# Minibinder variants against a Lactobacillus PTS IIA component

The target was the hyaluronate-oligosaccharide-specific IIA component of a Lactobacillus PTS system.

Target sequence: MKYDVCIIGHGNFPSGIRSAVKLIAGTCDRITCFNLNEETTHEQFEKDIDQYLKAHDNVIFFADMIGGAPYQIVAKKILLQNDKNKCVVAGVSLNLVLDIYLKNMSDQLTTQNIDEVIMHVITESKSLMKEITCRKDLEKEC

Starting binder: DEDDDGGDDNGEDTPQNRQLSRALLLDIRQLRRVYLSYFRAKGISAATRARMNQLFDRAIRRAQEFYPNRFARAYARIVRYFRAHRNE

A model of the two together, with the target as the first chain:
């Protein structure tokens, strides 16, 4: 495994995603979670992130959304430090996280390919967001 | 055959069953790609990969036949098989 994986977000989004990855992949090894909730101040969250960044070199961060403090804190620190060994993917779904995690666990990720892999997985994951509805027949499939 | 209890699976070719079948196929085909890519990269045996493919083929057939309850059980078998063999 080239990368450590860190999931960040609001409430139990990070631990919830980690739990689902464990169910489907049979493991959540090297997945760390930071949940921003009522029991964790923004200051404590940022301190936890600082400690994590110091202890880990190659990291893929997964964030629940672009617009929240978890994403903003990590993205700012990575960019201001010009840290080329870390990245953040925001607005993630379970299928996106699972796809990248299993590639990491099977040694398919390298410094040279990771950005292209992430781009392809993002594209694939968008195509997996689908509505099921009975209203389609009323619209004549237009 | 061990997952023959399909509950209310009726196999009818209806617009509702076609819509559900497309969603199930999208899901299972993504899972097949992810699981088998993992197995190939980890050097999991050809016999284990072939068995995994058989499980996927069965699940795909259940979706194509409009048997969503049988599909759900076939899906669960695939997940259990991956978890059991991912470290071979």
């Amino acid at each position: 495994m080239k990368y450590d994986v860190c999931i960040i977000g609001h409430g139990n989004f990070p631990s919830g995603i980690r739990s689902a990855v464990k169910l489907i992949a049979g493991t959540c090894d090297r997945i760390t979670c930071f949940n921003l909730n009522e029991e964790t101040t923004h200051e404590q969250f940022e301190k936890d992130i600082d400690q994590y960044l110091k202890a880990h070199d190659n990291v893929i961060f997964f964030a629940d959304m672009i617009g929240g403090a978890p994403y903003q804190i990590v993205a700012k620190k990575i960019l201001l430090q010009n840290d080329k060994n870390k990245c953040v993917v925001a607005g993630v779904s379970l299928n996106l996280v699972l796809d990248i995690y299993l590639k990491n666990m099977s040694d398919q990720l390298t410094t040279q390919n990771i950005d292209e892999v992430i781009m392809h997985v993002i594209t694939e994951s968008k195509s997996l967001m689908k509505e099921i509805t009975c209203r389609k027949d009323l619209e004549k499939e237009c | 055959d061990e997952d023959d209890d399909g509950g209310d699976d009726n196999g009818e070719d209806t617009p509702q069953n076609r819509q559900l079948s497309r969603a199930l196929l999208l899901d299972i085909r993504q899972l097949r790609r992810v699981y088998l890519s993992y197995f190939r990269a980890k050097g999991i045996s050809a016999a284990t990969r072939a068995r995994m493919n058989q499980l996927f083929d069965r699940a795909i057939r259940r979706a194509q036949e409009f048997y969503p309850n049988r599909f759900a059980r076939a899906y669960a078998r695939i997940v259990r098989y991956f978890r059991a063999h991912r470290n071979e």

All structures were modelled and all binding outcomes predicted from them, with nothing measured.

## Arg22Tyr and Arg86Thr

The binder variant with Arg22Tyr and Arg86Thr underperformed the starting design in silico. Loop residue Arg86 had rested on the target's Thr27, whereas the shorter threonine only grazed Ala25. In helix 1, Tyr22 brushed target Lys130, where arginine had made no steady contact. Lost reach at 86 may have contributed.

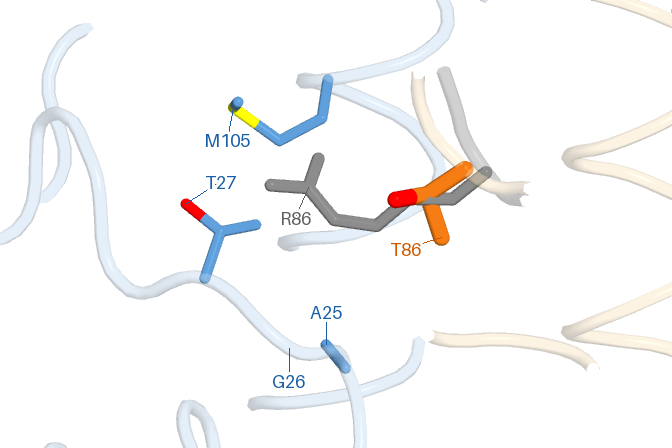
Arg86Thr near target Ala25, Gly26 and Thr27, with the old side chain gray, the new one orange and target residues blue. Here and below, any dashes link polar atoms that lie close in one sampled model; some don't hold up in repeat predictions, and the text doesn't count them.

## Ala50Arg and Arg86Met

Pairing Ala50Arg with Arg86Met underperformed the start. Position 50, in helix 2, had no lasting target contact either way. Met86 kept target Thr27 and added Gly26, so lost packing did not explain the result.

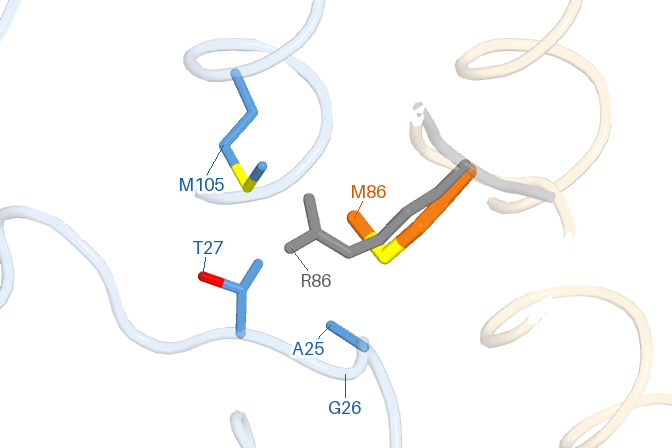
Arg86Met beside target Gly26 and Thr27.

## Val34His and Ala41Thr

Val34His with Ala41Thr underperformed the start by a wide margin, and the binder could not be placed reliably. In helix 1, Val34 had sat against target Asp99 and Leu102, and Ala41 against Ser106 and Gln108. Larger, more polar side chains may have fitted these sites poorly.

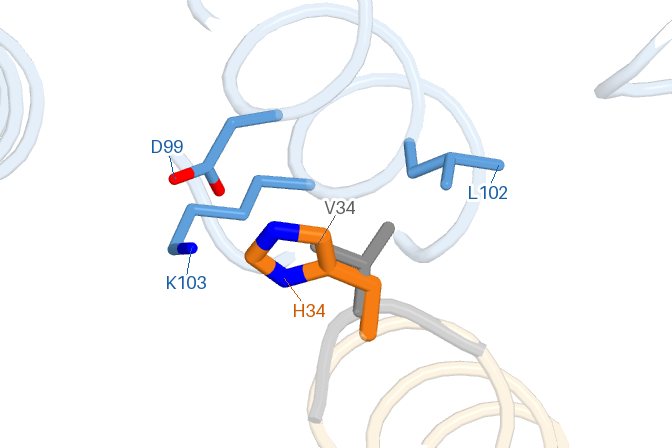
Val34His with target Asp99, Leu102 and Lys103.

## Arg33Asn and Arg83Glu

With Arg33Asn and Arg83Glu, the binder underperformed the start. Short, neutral Asn33 gave up the salt bridge to target Glu124. In helix 3, Glu83 still met target Gly26 but, lacking arginine's donor groups, lost the hydrogen bond to the Leu23 backbone. Binder Leu26 also left target Leu128. Either polar loss could have mattered.

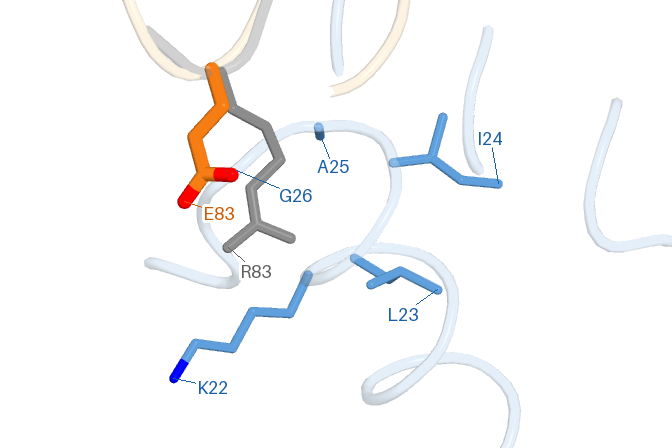
Arg83Glu near target Leu23 and Gly26.

## Ala23Met and Leu26Phe

The Ala23Met and Leu26Phe variant underperformed the start. Met23 retained alanine's contact with target Ile132 and added Lys130, while Phe26 kept Lys130 but lost Leu128. A flat ring may have suited that spot less than branched leucine.

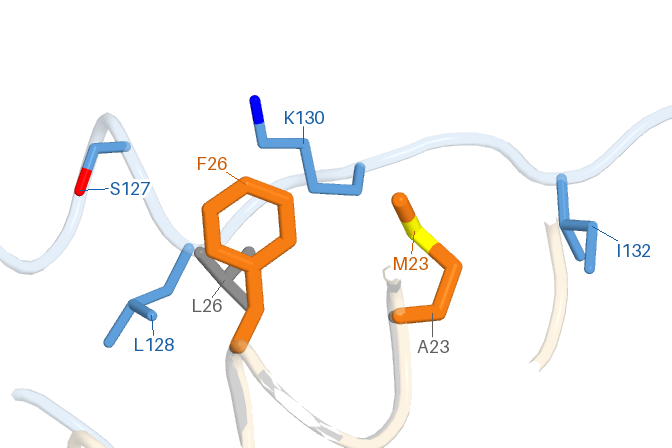
Ala23Met and Leu26Phe with target Leu128, Lys130 and Ile132.

## Gln30Trp and Ala76Asp

Gln30Trp with Ala76Asp outperformed the start in silico and became the running best. Gln30, in helix 1, had packed only against target Leu128, whereas tryptophan also covered Asn95, Leu98 and Glu124. Position 76 made no steady contact before or after, and binder Tyr35 stopped packing against target Ile24. Burying the broad indole ring against the leucines was the likelier source of the gain, although neither swap was tried alone.

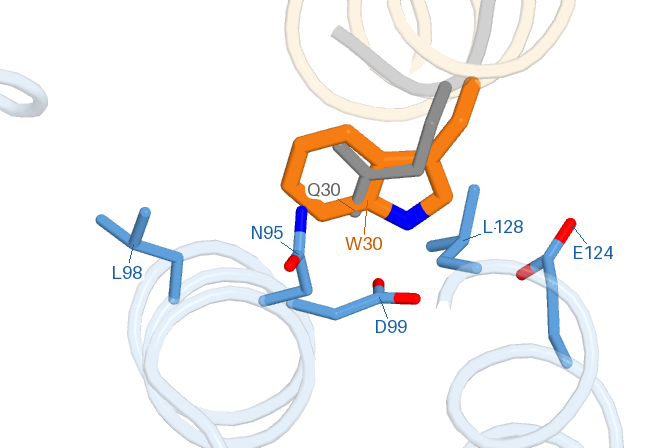
Gln30Trp among target Asn95, Leu98, Glu124 and Leu128.

## Ser37Thr and Phe82Tyr

Adding Ser37Thr and Phe82Tyr gave a variant that greatly underperformed the running best. Ser37 had hydrogen-bonded to target Gln108, which Thr37 scarcely reached. In helix 3, Tyr82 stayed on target Ala25 and bonded to its backbone, but lost phenylalanine's contact with Leu102. Binder Leu20 also left target Ile132. An extra methyl or hydroxyl apparently sufficed to disturb the fit.

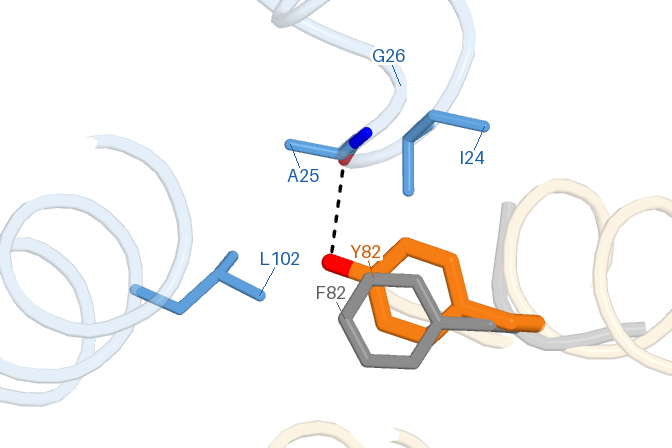
Phe82Tyr with target Ala25 and Leu102.

## Tyr38Gln and Ala41Glu

Tyr38Gln and Ala41Glu together underperformed the running best severely, leaving no dependable model of the complex. The Tyr38 ring in helix 1 had covered target Leu102, Met105 and Ser106, a largely nonpolar surface ill suited to glutamine. Glutamate may also have crowded alanine's place beside Ser106 and Gln108.

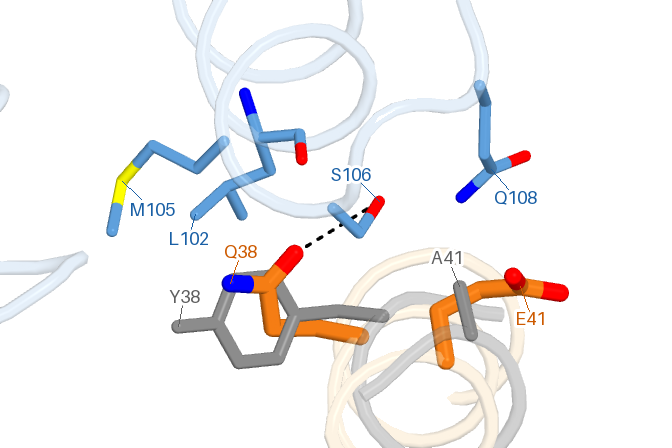
Tyr38Gln and Ala41Glu with target Leu102, Met105, Ser106 and Gln108.

## Phe82Val and Arg83Ile

The variant carrying Phe82Val and Arg83Ile strongly underperformed the running best. Valine, much shorter than phenylalanine, lost both target Ala25 and Leu102. Ile83 kept Gly26 but had no side-chain donor for the Leu23 backbone, and binder Trp30 lost target Leu98. Helix 3 probably held the target less well.

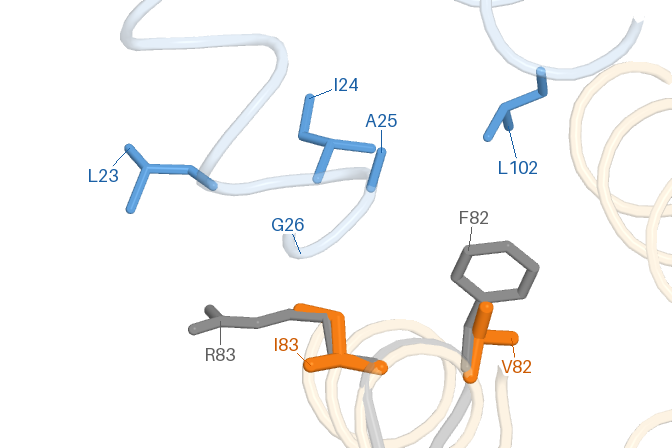
Phe82Val and Arg83Ile with target Leu23, Ala25, Gly26 and Leu102.

## Val34Phe and Arg83Phe

With Val34Phe and Arg83Phe, the binder underperformed the running best heavily, and its placement became uncertain. A ring at 34 may have been too bulky for valine's site against target Asp99 and Leu102, while one at 83 could not supply the hydrogen bond to Leu23.

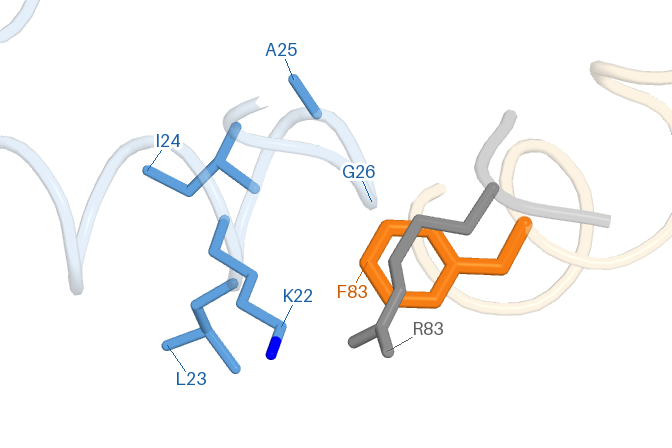
Arg83Phe near target Leu23 and Gly26.

## Leu26Lys and Tyr38Phe

Leu26Lys plus Tyr38Phe underperformed the running best. Lys26 kept target Leu128 and Lys130 and added packing and a backbone hydrogen bond at Ser127. Phe38 retained tyrosine's partners, Leu102, Met105 and Ser106, while binder Leu20 lost target Ile132. These contacts offered no clear explanation, though a positive charge beside target Lys130 might have been costly.

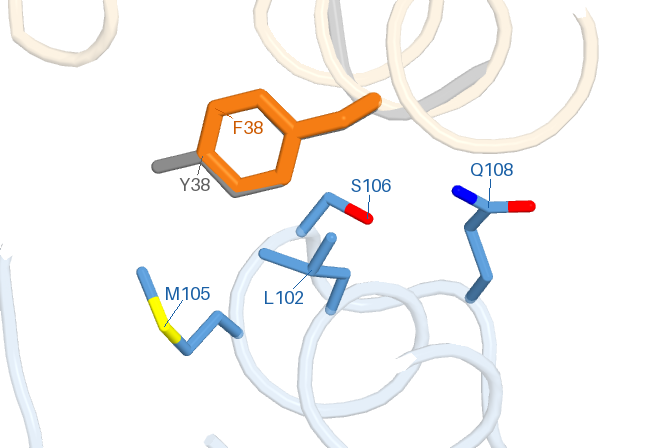
Tyr38Phe against target Leu102, Met105 and Ser106.

## Val34Ala and Ser37Gln

The swaps Val34Ala and Ser37Gln underperformed the running best by a large margin. Ala34 lost target Asp99 and hardly met Leu102. The longer Gln37 skimmed Lys103 and Gln108 without serine's hydrogen bonding. Both positions seemed to need side chains of a particular size.

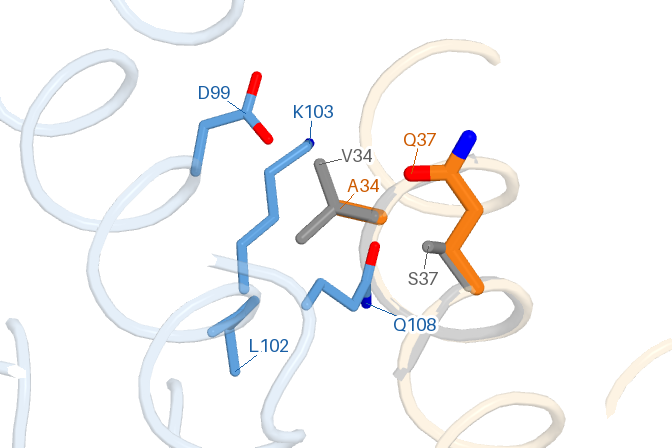
Val34Ala and Ser37Gln with target Asp99, Leu102, Lys103 and Gln108.

## Arg83Gln and Arg86Lys

Combined, Arg83Gln and Arg86Lys greatly underperformed the running best. Gln83 preserved arginine's contacts with target Leu23 and Gly26, and Lys86 added Ala25 and Gly26 to Thr27. Elsewhere, binder Ala23 gained target Ile132, and binder Arg33 formed a salt bridge with Asp99 but neared the like-charged Lys103. Binder Leu20, Trp30 and Val79 lost target Ile132, Glu124 and Ile24, respectively. The local contacts did not explain the drop, but the binder may have shifted unfavorably.

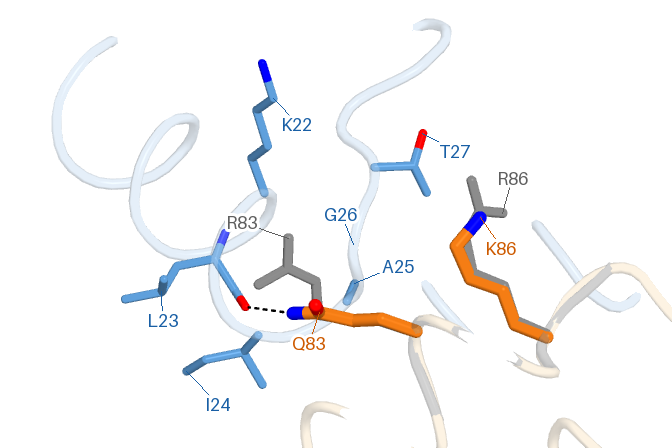
Arg83Gln and Arg86Lys along target Leu23, Ala25, Gly26 and Thr27.

## Gln16Pro and Asp27Gln

Gln16Pro with Asp27Gln outperformed the running best and replaced it. Loop position 16 had no steady target contact in either form. Asp27 had grazed target Asn95 and Leu128, and Gln27 brushed only Asn95, while binder Tyr35 regained its packing on target Ile24. These small changes left the cause unclear. Proline may have stiffened the loop, or a neutral residue at 27 may have better suited the nearby target surface.

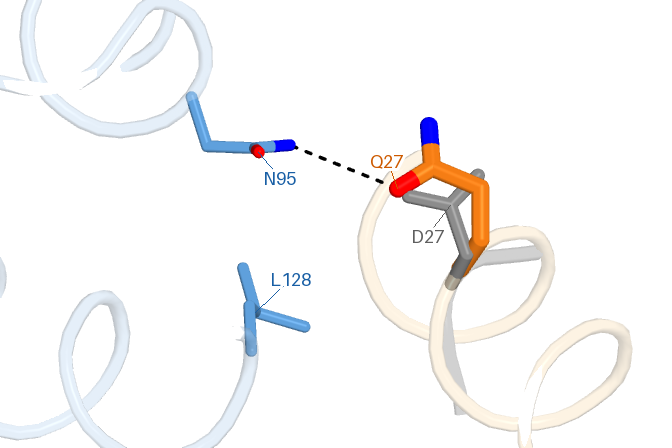
Asp27Gln near target Asn95 and Leu128.

## Arg18Tyr and Lys42Leu

Arg18Tyr and Lys42Leu roughly matched the running best in silico and were not kept. Position 18 traded a glancing contact with target Glu139 for one with Glu141, and Leu42 lay against Ser106 as lysine had. Binder Leu20 and Leu26 lost target Ile132 and Leu128, respectively, suggesting that those losses need not be costly.

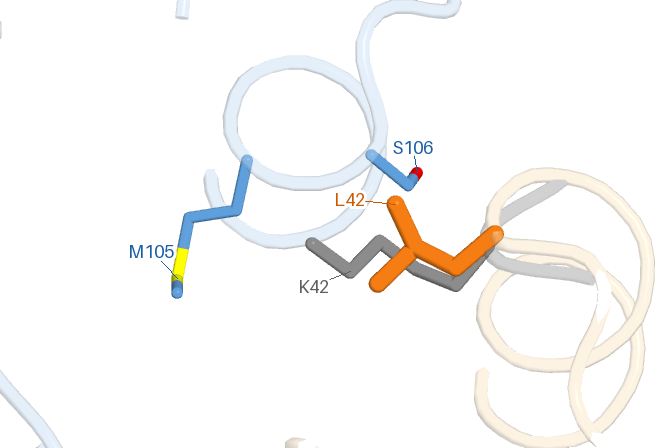
Lys42Leu beside target Met105 and Ser106.

## Leu26Tyr and Arg83Trp

The Leu26Tyr and Arg83Trp variant underperformed the running best substantially. Like phenylalanine earlier, Tyr26 kept target Lys130 but lost Leu128. Trp83 retained Gly26 and the hydrogen bond to the Leu23 backbone, adding packing on Leu23, while binder Leu20 left target Ile132. The contacts did not account for so large a drop; ring bulk or the lost positive charge may have contributed.

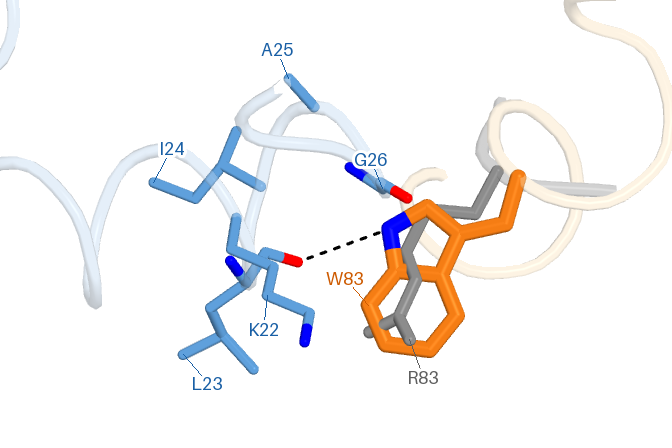
Arg83Trp with target Leu23 and Gly26.

## The overall best design

The best design carried Gln16Pro, Asp27Gln, Gln30Trp and Ala76Asp. It far outperformed the start in silico, with a confidently predicted interface.

Final binder: DEDDDGGDDNGEDTPPNRQLSRALLLQIRWLRRVYLSYFRAKGISAATRARMNQLFDRAIRRAQEFYPNRFARAYDRIVRYFRAHRNE

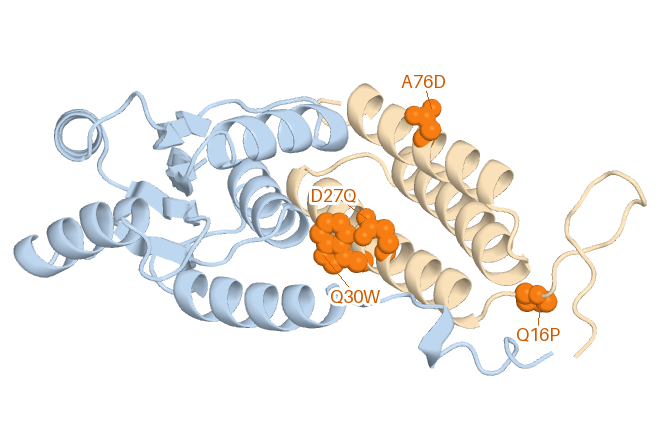
The final complex, with the target pale blue, the binder pale orange and side chains that differ from the start as orange spheres.

## What the predictions favored

Because swaps came in pairs, preferences at single positions remained inferences. The predictions favored nonpolar cover for the target's leucines: a broad ring at binder position 30 over Leu98 and Leu128, and Val34, Tyr35, Tyr38 and Phe82 around Leu102. Leucine was preferred at 26, and small residues at 37 and 41, with Ser37 bonding to target Gln108.

Polar contacts completed the modelled interface. Binder Arg33 paired with target Glu124, while binder Gln19, Tyr35, Arg83 and Arg86 bonded to the target backbone at Thr133, Ile24, Leu23 and Ala25–Gly26, respectively. Every variant replacing Arg83 or Arg86 underperformed, even when their contacts survived.

The predictions argued against resizing Val34, enlarging Ser37 or Ala41, removing the rings at 38 or 82, adding a hydroxyl at 82, and placing aromatics at 26 or 83.